# Fitting an antibody Fv to a helical face of pyruvate carboxylase subunit B

The antibody covers a surface made of two helical stretches and the short loop between them, where aromatic and aliphatic side chains lie beside a cluster of charged ones. The target is pyruvate carboxylase subunit B from Geoglobus acetivorans, possibly just one domain of it. Every structure and outcome here is a computer prediction, and none comes from an assay.

Target sequence: MSVYHDLKKSLEKYFEDVREGGFSYKRIEWELDNLIYPYIGNFLATGDISRDEARELFRYCEERLKEFREDL

Starting Fv: VH: QVQLVQSGAEVKKPGASVKVSCKASGYTFDALNLNWVRQAPGQGLEWMGWIFTGDGETNYAQKVQGRVTMTADTSTSTAYMDLRSLRSDDTAVYYCARIYVSPSEDAGIKMDVWGQGTTVTVSS VL: DIVMTQTPLSLSVTPGQPASISCKSSQSLLDSDGISMLYWYLQKPGQPPQLLIYEASNRESGVPDRFSGSGSGTDFTLKISRVEAEDVGIYYCMQHLQKTFTFGQGTKVEIK

Co-folded model of the target and the binder:
């Protein structure tokens, strides 16, 4: 129903897809910085999500990104 | 880095229309929240509206509601502001400017990158 | 509509001296998170506006630390601790609450 929940589900799908596709940490980081974070931010700027909701989505993405750093 | 490059100066007669373009580079256009702001000679800045290029949502200032249409063409990364039924008091420099939200803990909202401006002159 | 009122409208400053510009809004600019949605811009002659301060007190990257913003709710101040020749131009406050934007009338700052 809410824009926040729709975004959250899209992000869950995104991370599922990049994990199955074997994407590198660097590629995922680039997509977050250049595609996903700007997209989330615009929903905050239009007032469709709250600042706390935007922070939660950004935090979710950063936590998921850390999972791809296990390669030493 | 993001750049916004606008179309060239226009001279129009009252009653005509003008379409100003704003081309984005260095950023995905599909996620661009773009504002249009104008400035009449010797006057201050006046917000005209915004478009979110991701879904085409628009919000127009009341003063220009009904005369303005803001659109985007994702294939060329270009946004457009079409102002109709021009009057002499529409003479101004027209700017596009993007909204950016920092993905840090502050989630700060700012209008940080502006186009160079497009002069539109409406004269009889 | 939110009305933004700047004072003074013109300011003549001796180089190296401080300057202060006031911006008052007709209603509170606090968003639901308690952030004042108030912005300061400088428009140098012949240039588009450039962002100085966002959300009342945050200095934009690359802006010298002699610029500072303060205030909350309805009353805001931009201070320049030591005015330099490059600071000449028109300063605008702007609000961004409830999906809209409104600018103040501008304050022209010049060196005497």
């Amino acid at each position: 129903m809410s824009v926040y929940h729709d975004l959250k589900k899209s992000l869950e799908k995104y991370f599922e897809d990049v994990r199955e596709g074997g994407f590198s940490y660097k590629r995922i980081e680039w997509e977050l910085d250049n595609l996903i974070y700007p997209y989330i931010g615009n929903f905050l700027a239009t007032g469709d999500i709250s600042r706390d909701e935007a922070r939660e989505l950004f935090r979710y993405c950063e936590e998921r990104l850390k999972e791809f750093r296990e390669d030493l | 880095q993001v750049q916004l490059v606008q179309s060239g100066a226009e001279v129009k007669k009252p009653g005509a229309s003008v379409k100003v373009s704003c081309k984005a580079s260095g950023y995905t256009f599909d996620a661009l929240n773009l504002n249009w702001v104008r400035q009449a000679p010797g006057q201050g800045l006046e917000w005209m509206g915004w478009i979110f290029t991701g879904d085409g949502e628009t919000n127009y200032a009341q003063k220009v509601q009904g005369r303005v249409t803001m659109t985007a063409d994702t294939s060329t990364s270009t946004a457009y502001m079409d102002l109709r039924s021009l009057r002499s008091d529409d003479t101004a420099v027209y700017y596009c400017a993007r909204i950016y939200v920092s993905p840090s803990e502050d989630a700060g909202i700012k209008m940080d990158v502006w186009g160079q401006g497009t002069t539109v002159t409406v004269s009889s | 509509d939110i009305v933004m009122t700047q004072t003074p409208l013109s300011l003549s400053v001796t180089p190296g001296q401080p300057a202060s510009i006031s911006c008052k809004s007709s209603q509170s600019l606090l968003d639901s998170d308690g952030i004042s949605m108030l912005y300061w811009y400088l428009q140098k002659p012949g240039q588009p506006p450039q962002l100085l301060i966002y959300e009342a007190s945050n200095r934009e990257s690359g802006v010298p630390d002699r610029f500072s913003g303060s205030g909350s709710g309805t009353d805001f101040t931009l201070k320049i601790s030591r005015v330099e020749a490059e600071d000449v131009g028109i300063y605008y406050c702007m609000q961004h609450l409830q999906k809209t934007f409104t600018f103040g009338q501008g304050t022209k700052v010049e060196i005497k």

Numbering runs sequentially along each chain, without a standard antibody scheme. At the start, heavy-chain CDR-H1 and CDR-H2 cover target P38, Y39, N42 and T46, while CDR-H3 reaches target Y37, G41, L44, A45 and F58. The light chain meets target D48 and R51. Each step is compared with the template, meaning the best design so far.

## Step 1: heavy-chain W50Q and V101S

Heavy-chain W50 in CDR-H2 rests against target T46, and V101 in CDR-H3 against target G41 and F58. With both replaced, predicted affinity falls, and the template stays.

No reliable pose emerges. Both substitutions trade nonpolar surface for a smaller polar group, which probably weakens packing, although either could be responsible.

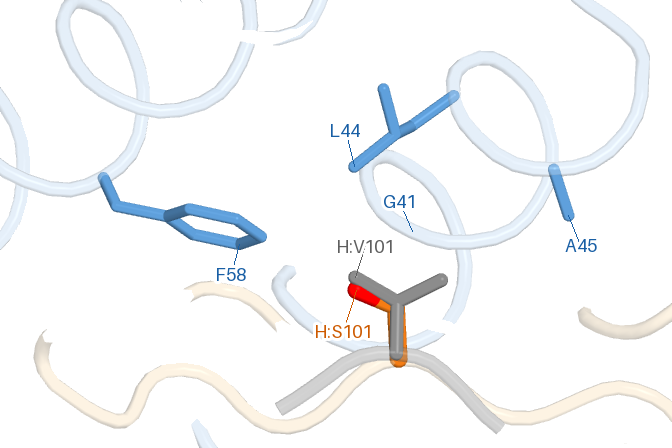
Heavy-chain V101S near target G41, L44, A45 and F58, with the old side chain gray, the new one orange and target residues blue. In every panel, a dashed line is a polar contact in that particular model; the text counts only contacts that most of the models share.

## Step 2: heavy-chain A31I and light-chain L30V

Heavy-chain A31 in CDR-H1 touches target P38, while light-chain L30 in CDR-L1 has no consistent contact. The variant ranks better and becomes the template.

Heavy-chain I31 spans target L35, P38 and Y39, and light-chain V30 stays off the target. Heavy-chain T28 and L32 also gain contacts, though some packing on target T46 and F58 disappears. A larger hydrophobic residue on a nonpolar patch is the likelier explanation, but the pair is not separated.

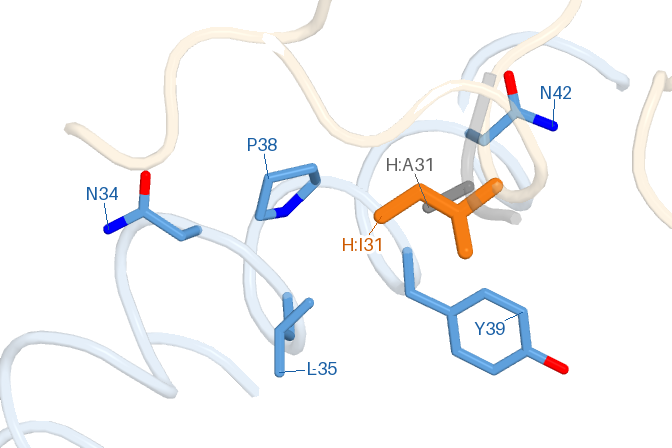
Heavy-chain A31I beside target L35, P38 and Y39.

## Step 3: heavy-chain F52H and P103F

Heavy-chain F52 in CDR-H2 lies on target N42, and P103 in CDR-H3 sits against target Y37 and F58. Predicted affinity falls sharply, so neither substitution is kept.

The variant cannot be placed with confidence. Histidine offers a smaller, more polar ring at position 52, while phenylalanine at 103 adds bulk and removes proline's backbone constraint. Either could unsettle the fit.

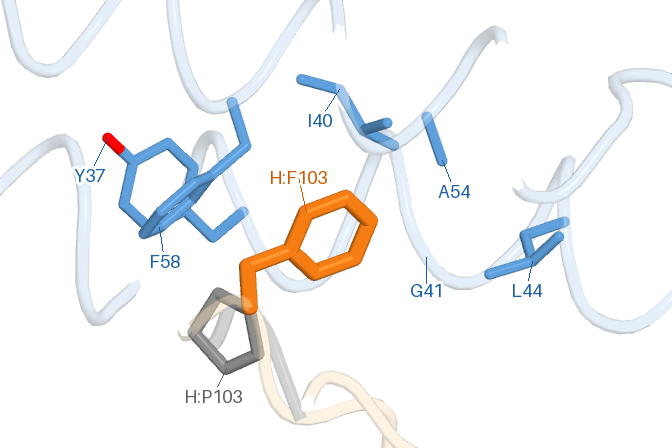
Heavy-chain P103F with target Y37, I40, G41 and F58.

## Step 4: heavy-chain A107W and light-chain D31S

Heavy-chain A107 in CDR-H3 touches target R51 and makes a backbone hydrogen bond with it. Light-chain D31 forms a salt bridge to the same arginine. Predicted affinity rises, and both substitutions enter the template.

Heavy-chain W107 keeps the hydrogen bond and contacts target Y37, I40, G41, L44, R51, A54 and F58. Heavy-chain D106 gains a salt bridge to target R55, while E105 loses its backbone bond there. Light-chain S31 makes no lasting contact. The indole plausibly fills a hollow between the helices that alanine leaves empty, outweighing the lost salt bridge.

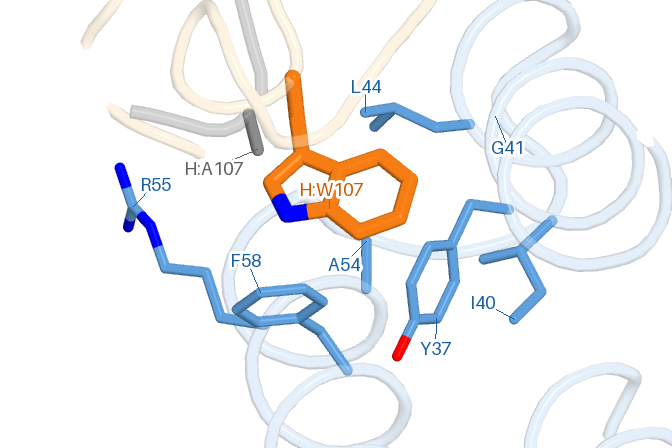
Heavy-chain A107W among target Y37, I40, G41, L44, A54, R55 and F58.

## Step 5: heavy-chain L32N and G54S

Heavy-chain L32 in CDR-H1 leans on target P38 and N42, and G54 in CDR-H2 has no regular partner. This pair is superior by the score and is carried forward.

Heavy-chain N32 only grazes target N42, and S54 only brushes target Y39. Elsewhere, light-chain D33 gains a hydrogen bond to the backbone of target D52, at the price of bringing like charges together, and heavy-chain N33 loses its bond to target N42. These contacts do not clearly explain the gain.

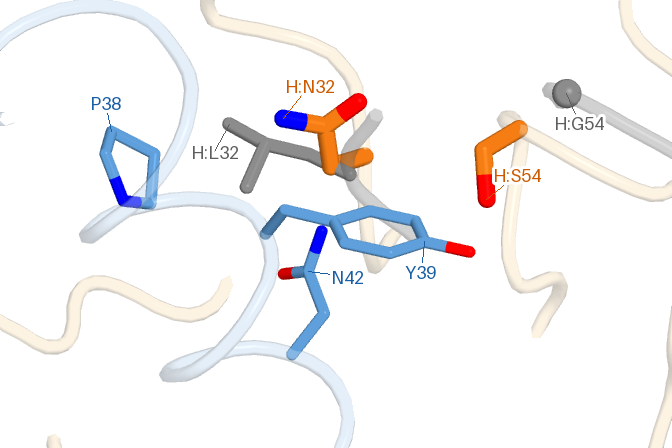
Heavy-chain L32N and G54S near target P38, Y39 and N42.

## Step 6: heavy-chain F29V and P103Y

Heavy-chain F29 in CDR-H1 does not regularly reach the target, while P103 still meets target Y37 and F58. The variant ranks far worse and is dropped.

There is no dependable pose. Both aromatic replacements of P103 accompany large losses, suggesting that the loop needs proline's compactness or rigidity, though each comes with another substitution.

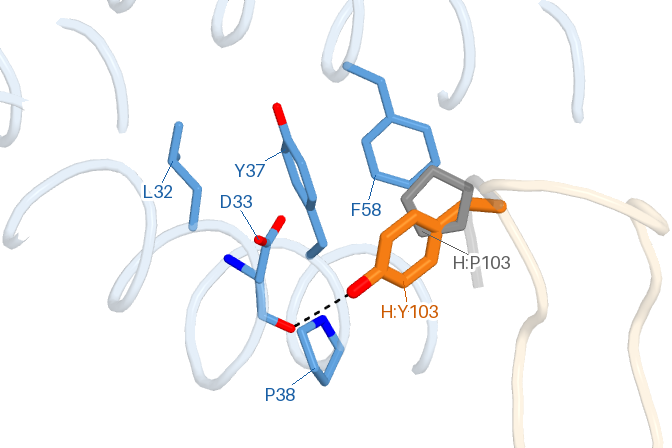
Heavy-chain P103Y beside target Y37, P38 and F58.

## Step 7: heavy-chain D106Y and I109Q

In CDR-H3, heavy-chain D106 pairs with target R55, and I109 covers target L44 and A45. Predicted affinity is much lower, leaving the template unchanged.

The binding position becomes uncertain. Tyrosine cannot supply the charge for the salt bridge, and glutamine would put a polar amide against a hydrophobic patch. Both may contribute.

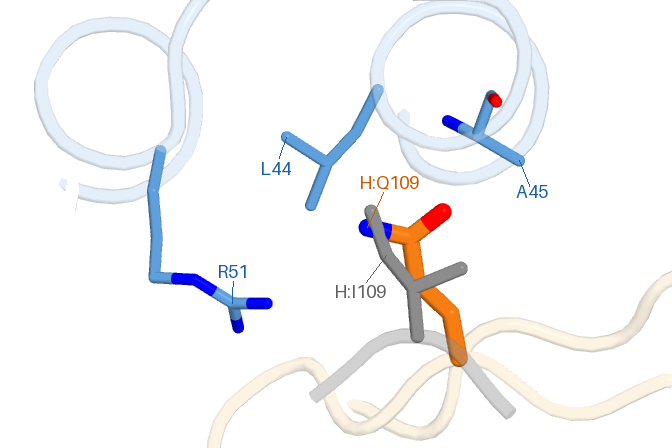
Heavy-chain I109Q with target L44, A45 and R51.

## Step 8: heavy-chain N33K and light-chain H96N

Heavy-chain N33 in CDR-H1 lightly touches target N42 and T46. Light-chain H96 in CDR-L3 hydrogen-bonds to the backbone of target A45. The result is inferior by the score and is set aside.

Heavy-chain K33 reaches target T46, but W50 loses its contact there. Light-chain N96 no longer holds the target, and light-chain D33 loses its bond to target D52. The missing hydrogen bonds, or a lysine with no acidic partner, could account for the decline.

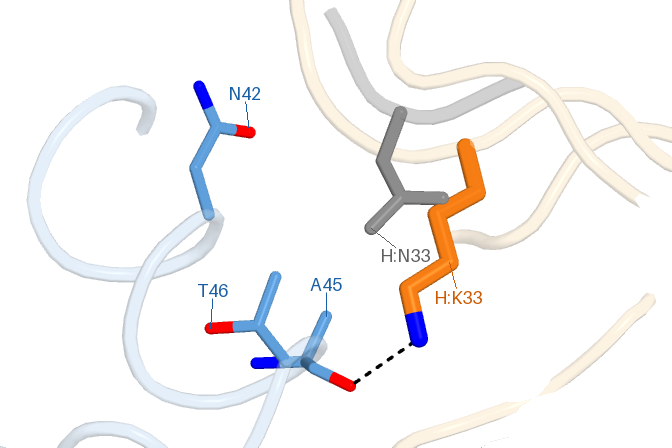
Heavy-chain N33K near target N42, A45 and T46.

## Step 9: heavy-chain I99L and light-chain S32Y

Both original residues make marginal contacts, heavy-chain I99 in CDR-H3 with target A45 and light-chain S32 in CDR-L1 with target S50. Predicted affinity falls, and the template stands.

Heavy-chain L99 sits more fully against target A45, while light-chain Y32 finds no stable partner. The contacts offer little explanation, and the added packing does not deliver a better result.

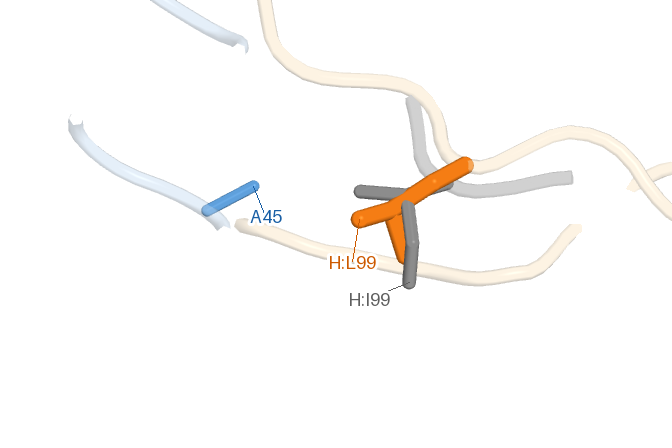
Heavy-chain I99L next to target A45.

## Step 10: heavy-chain F29S and W107L

Heavy-chain F29 is away from the interface, whereas W107 touches both target helices, from Y37 to F58. This combination is far inferior by the score and is discarded.

Heavy-chain S29 now touches target P38. Heavy-chain L107 keeps the backbone bond and contacts with target L44, R51, R55 and F58, but misses Y37, I40, G41 and A54. The salt bridge from heavy-chain D106 also goes, and new contacts elsewhere do not compensate. Leucine is probably too small for the hollow.

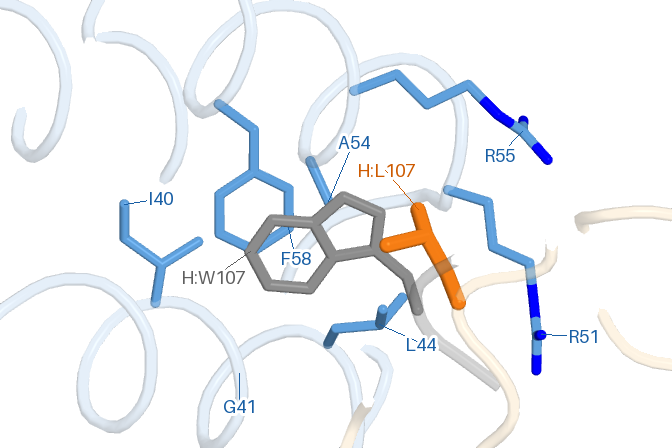
Heavy-chain W107L among target I40, G41, L44, R51, A54, R55 and F58.

## Step 11: light-chain E55Y and K99Q

Light-chain E55 in CDR-L2 forms a salt bridge with target R51, and K99 in CDR-L3 forms one with target D48. Predicted affinity drops steeply, so the template keeps both charges.

Light-chain Y55 hydrogen-bonds to target R51, and Q99 to the backbone of target T46. Light-chain D33 gives up its backbone bonds for salt bridges to target R51 and R55. Neutral hydrogen bonds seem a poor exchange for the original charge pairs, and the rearrangement at light-chain D33 may add to the cost.

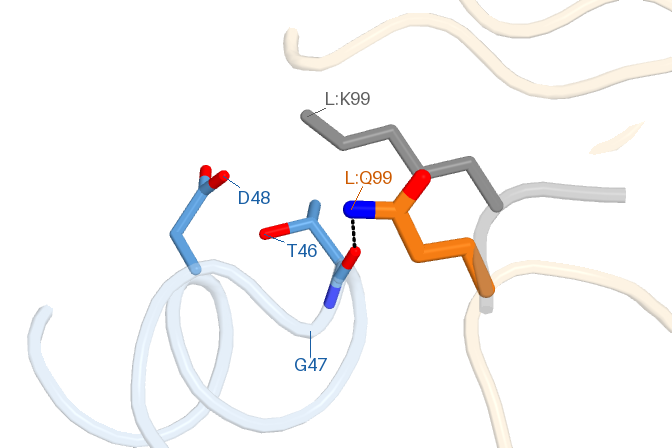
Light-chain K99Q beside target T46, G47 and D48.

## Step 12: heavy-chain W107E and light-chain S32Q

Heavy-chain W107 occupies the hollow between the target helices, and light-chain S32 skims target S50. The variant ranks much worse and goes no further.

No convincing pose is found. Despite the nearby target arginines, glutamate would bury a charge among largely nonpolar residues. Together with the leucine result, this suggests that the site favors a large hydrophobic ring.

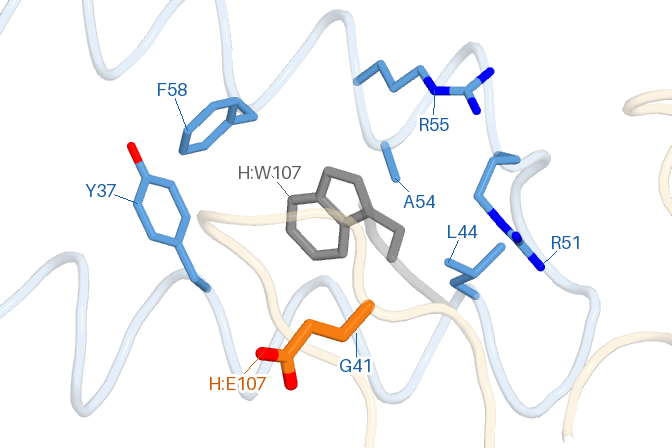
Heavy-chain W107E, laid onto the earlier design's pose, with target Y37, L44, R51, R55 and F58.

## Step 13: heavy-chain N32Y and light-chain D33W

Heavy-chain N32 hardly reaches target N42. Light-chain D33 in CDR-L1 nestles against target S50 and R51 and hydrogen-bonds to the backbone of R51 and D52. Predicted affinity is far lower, and neither substitution is adopted.

The complex has no well-defined pose. Aspartate suits the exposed backbone NH groups at the start of a helix, and tryptophan cannot accept those bonds. The bulkier heavy-chain Y32 may also interfere.

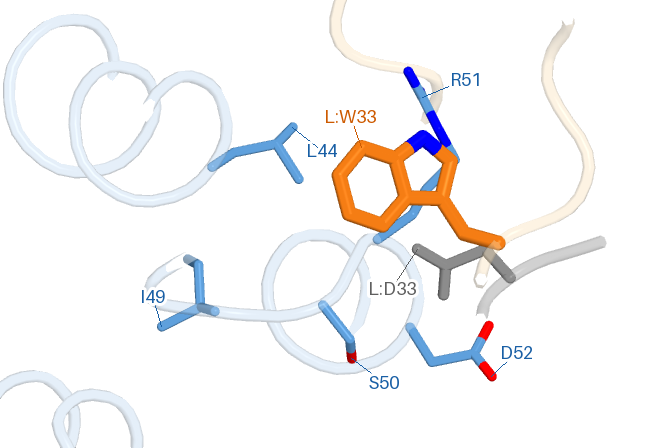
Light-chain D33W near target S50, R51 and D52.

## Step 14: light-chain D33H and E55V

Light-chain D33 grips the target backbone at R51 and D52, close to the negative charge of D52, while light-chain E55 pairs with target R51. The outcome is greatly inferior by the score, and the template is retained.

The pose is again unresolved. Removing both acids would leave target R51 without its light-chain countercharges, which probably matters more than relieving the repulsion from target D52.

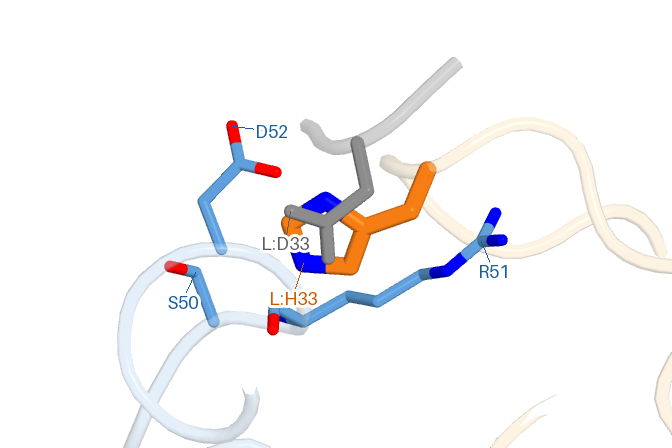
Light-chain D33H with target S50, R51 and D52.

## Step 15: heavy-chain F29S and G108P

Heavy-chain F29 has no persistent target contact, and G108 in CDR-H3 just brushes target R51. Predicted affinity is higher, and both substitutions join the template.

Heavy-chain S29 grazes target N34 and P108 remains marginal, but heavy-chain N33 and S54 now both hydrogen-bond to target N42. Proline may steady the loop beside W107, or serine may let CDR-H1 settle differently. Since F29S is tolerated here, W107L is the likelier cause of the loss in step 10.

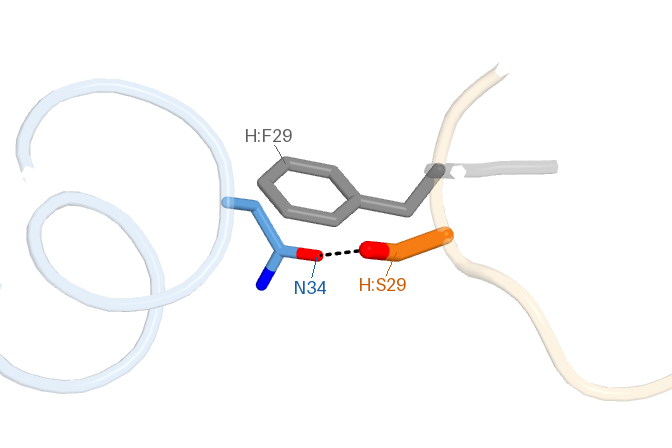
Heavy-chain F29S near target N34, with the old binder laid onto the new pose.

## The resulting design

The best design overall comes from step 15. It carries heavy-chain F29S, A31I, L32N, G54S, A107W and G108P, plus light-chain L30V and D31S. It ranks far better than the start and has a confidently predicted interface.

Final Fv: VH: QVQLVQSGAEVKKPGASVKVSCKASGYTSDINNLNWVRQAPGQGLEWMGWIFTSDGETNYAQKVQGRVTMTADTSTSTAYMDLRSLRSDDTAVYYCARIYVSPSEDWPIKMDVWGQGTTVTVSS VL: DIVMTQTPLSLSVTPGQPASISCKSSQSLVSSDGISMLYWYLQKPGQPPQLLIYEASNRESGVPDRFSGSGSGTDFTLKISRVEAEDVGIYYCMQHLQKTFTFGQGTKVEIK

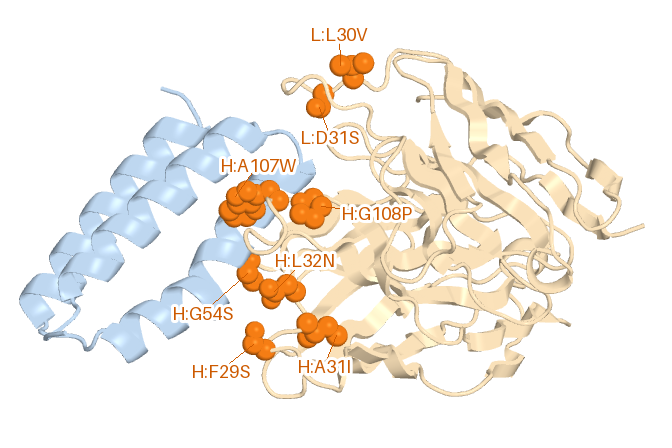
The whole final complex, with the target pale blue, the binder pale orange and side chains that differ from the start as orange spheres.

## What this target wants from a binder

Because the substitutions come in pairs, each preference is an inference. Above all, the predictions favor a large aromatic residue at heavy-chain 107, filling the hollow lined by target I40, G41, L44, A54 and F58. Around it they favor compact nonpolar residues: heavy-chain V101, P103 and I109. Heavy-chain W50 and F52 provide rings over target T46, while small polar N33 and S54 bond to target N42.

On the charged side, the predictions favor acids at heavy-chain 106 for target R55, at light-chain 55 for target R51, and at light-chain 33 for the backbone of target R51 and D52. Light-chain H96 bonds to the backbone of target A45, and light-chain K99 is worth keeping, although it ends up against target T46 without its earlier salt bridge.

The changes to avoid, by these predictions, are shrinking or charging heavy-chain 107, putting aromatics at heavy-chain 103, making the nonpolar contacts polar, and removing the acids that face target R51 and R55.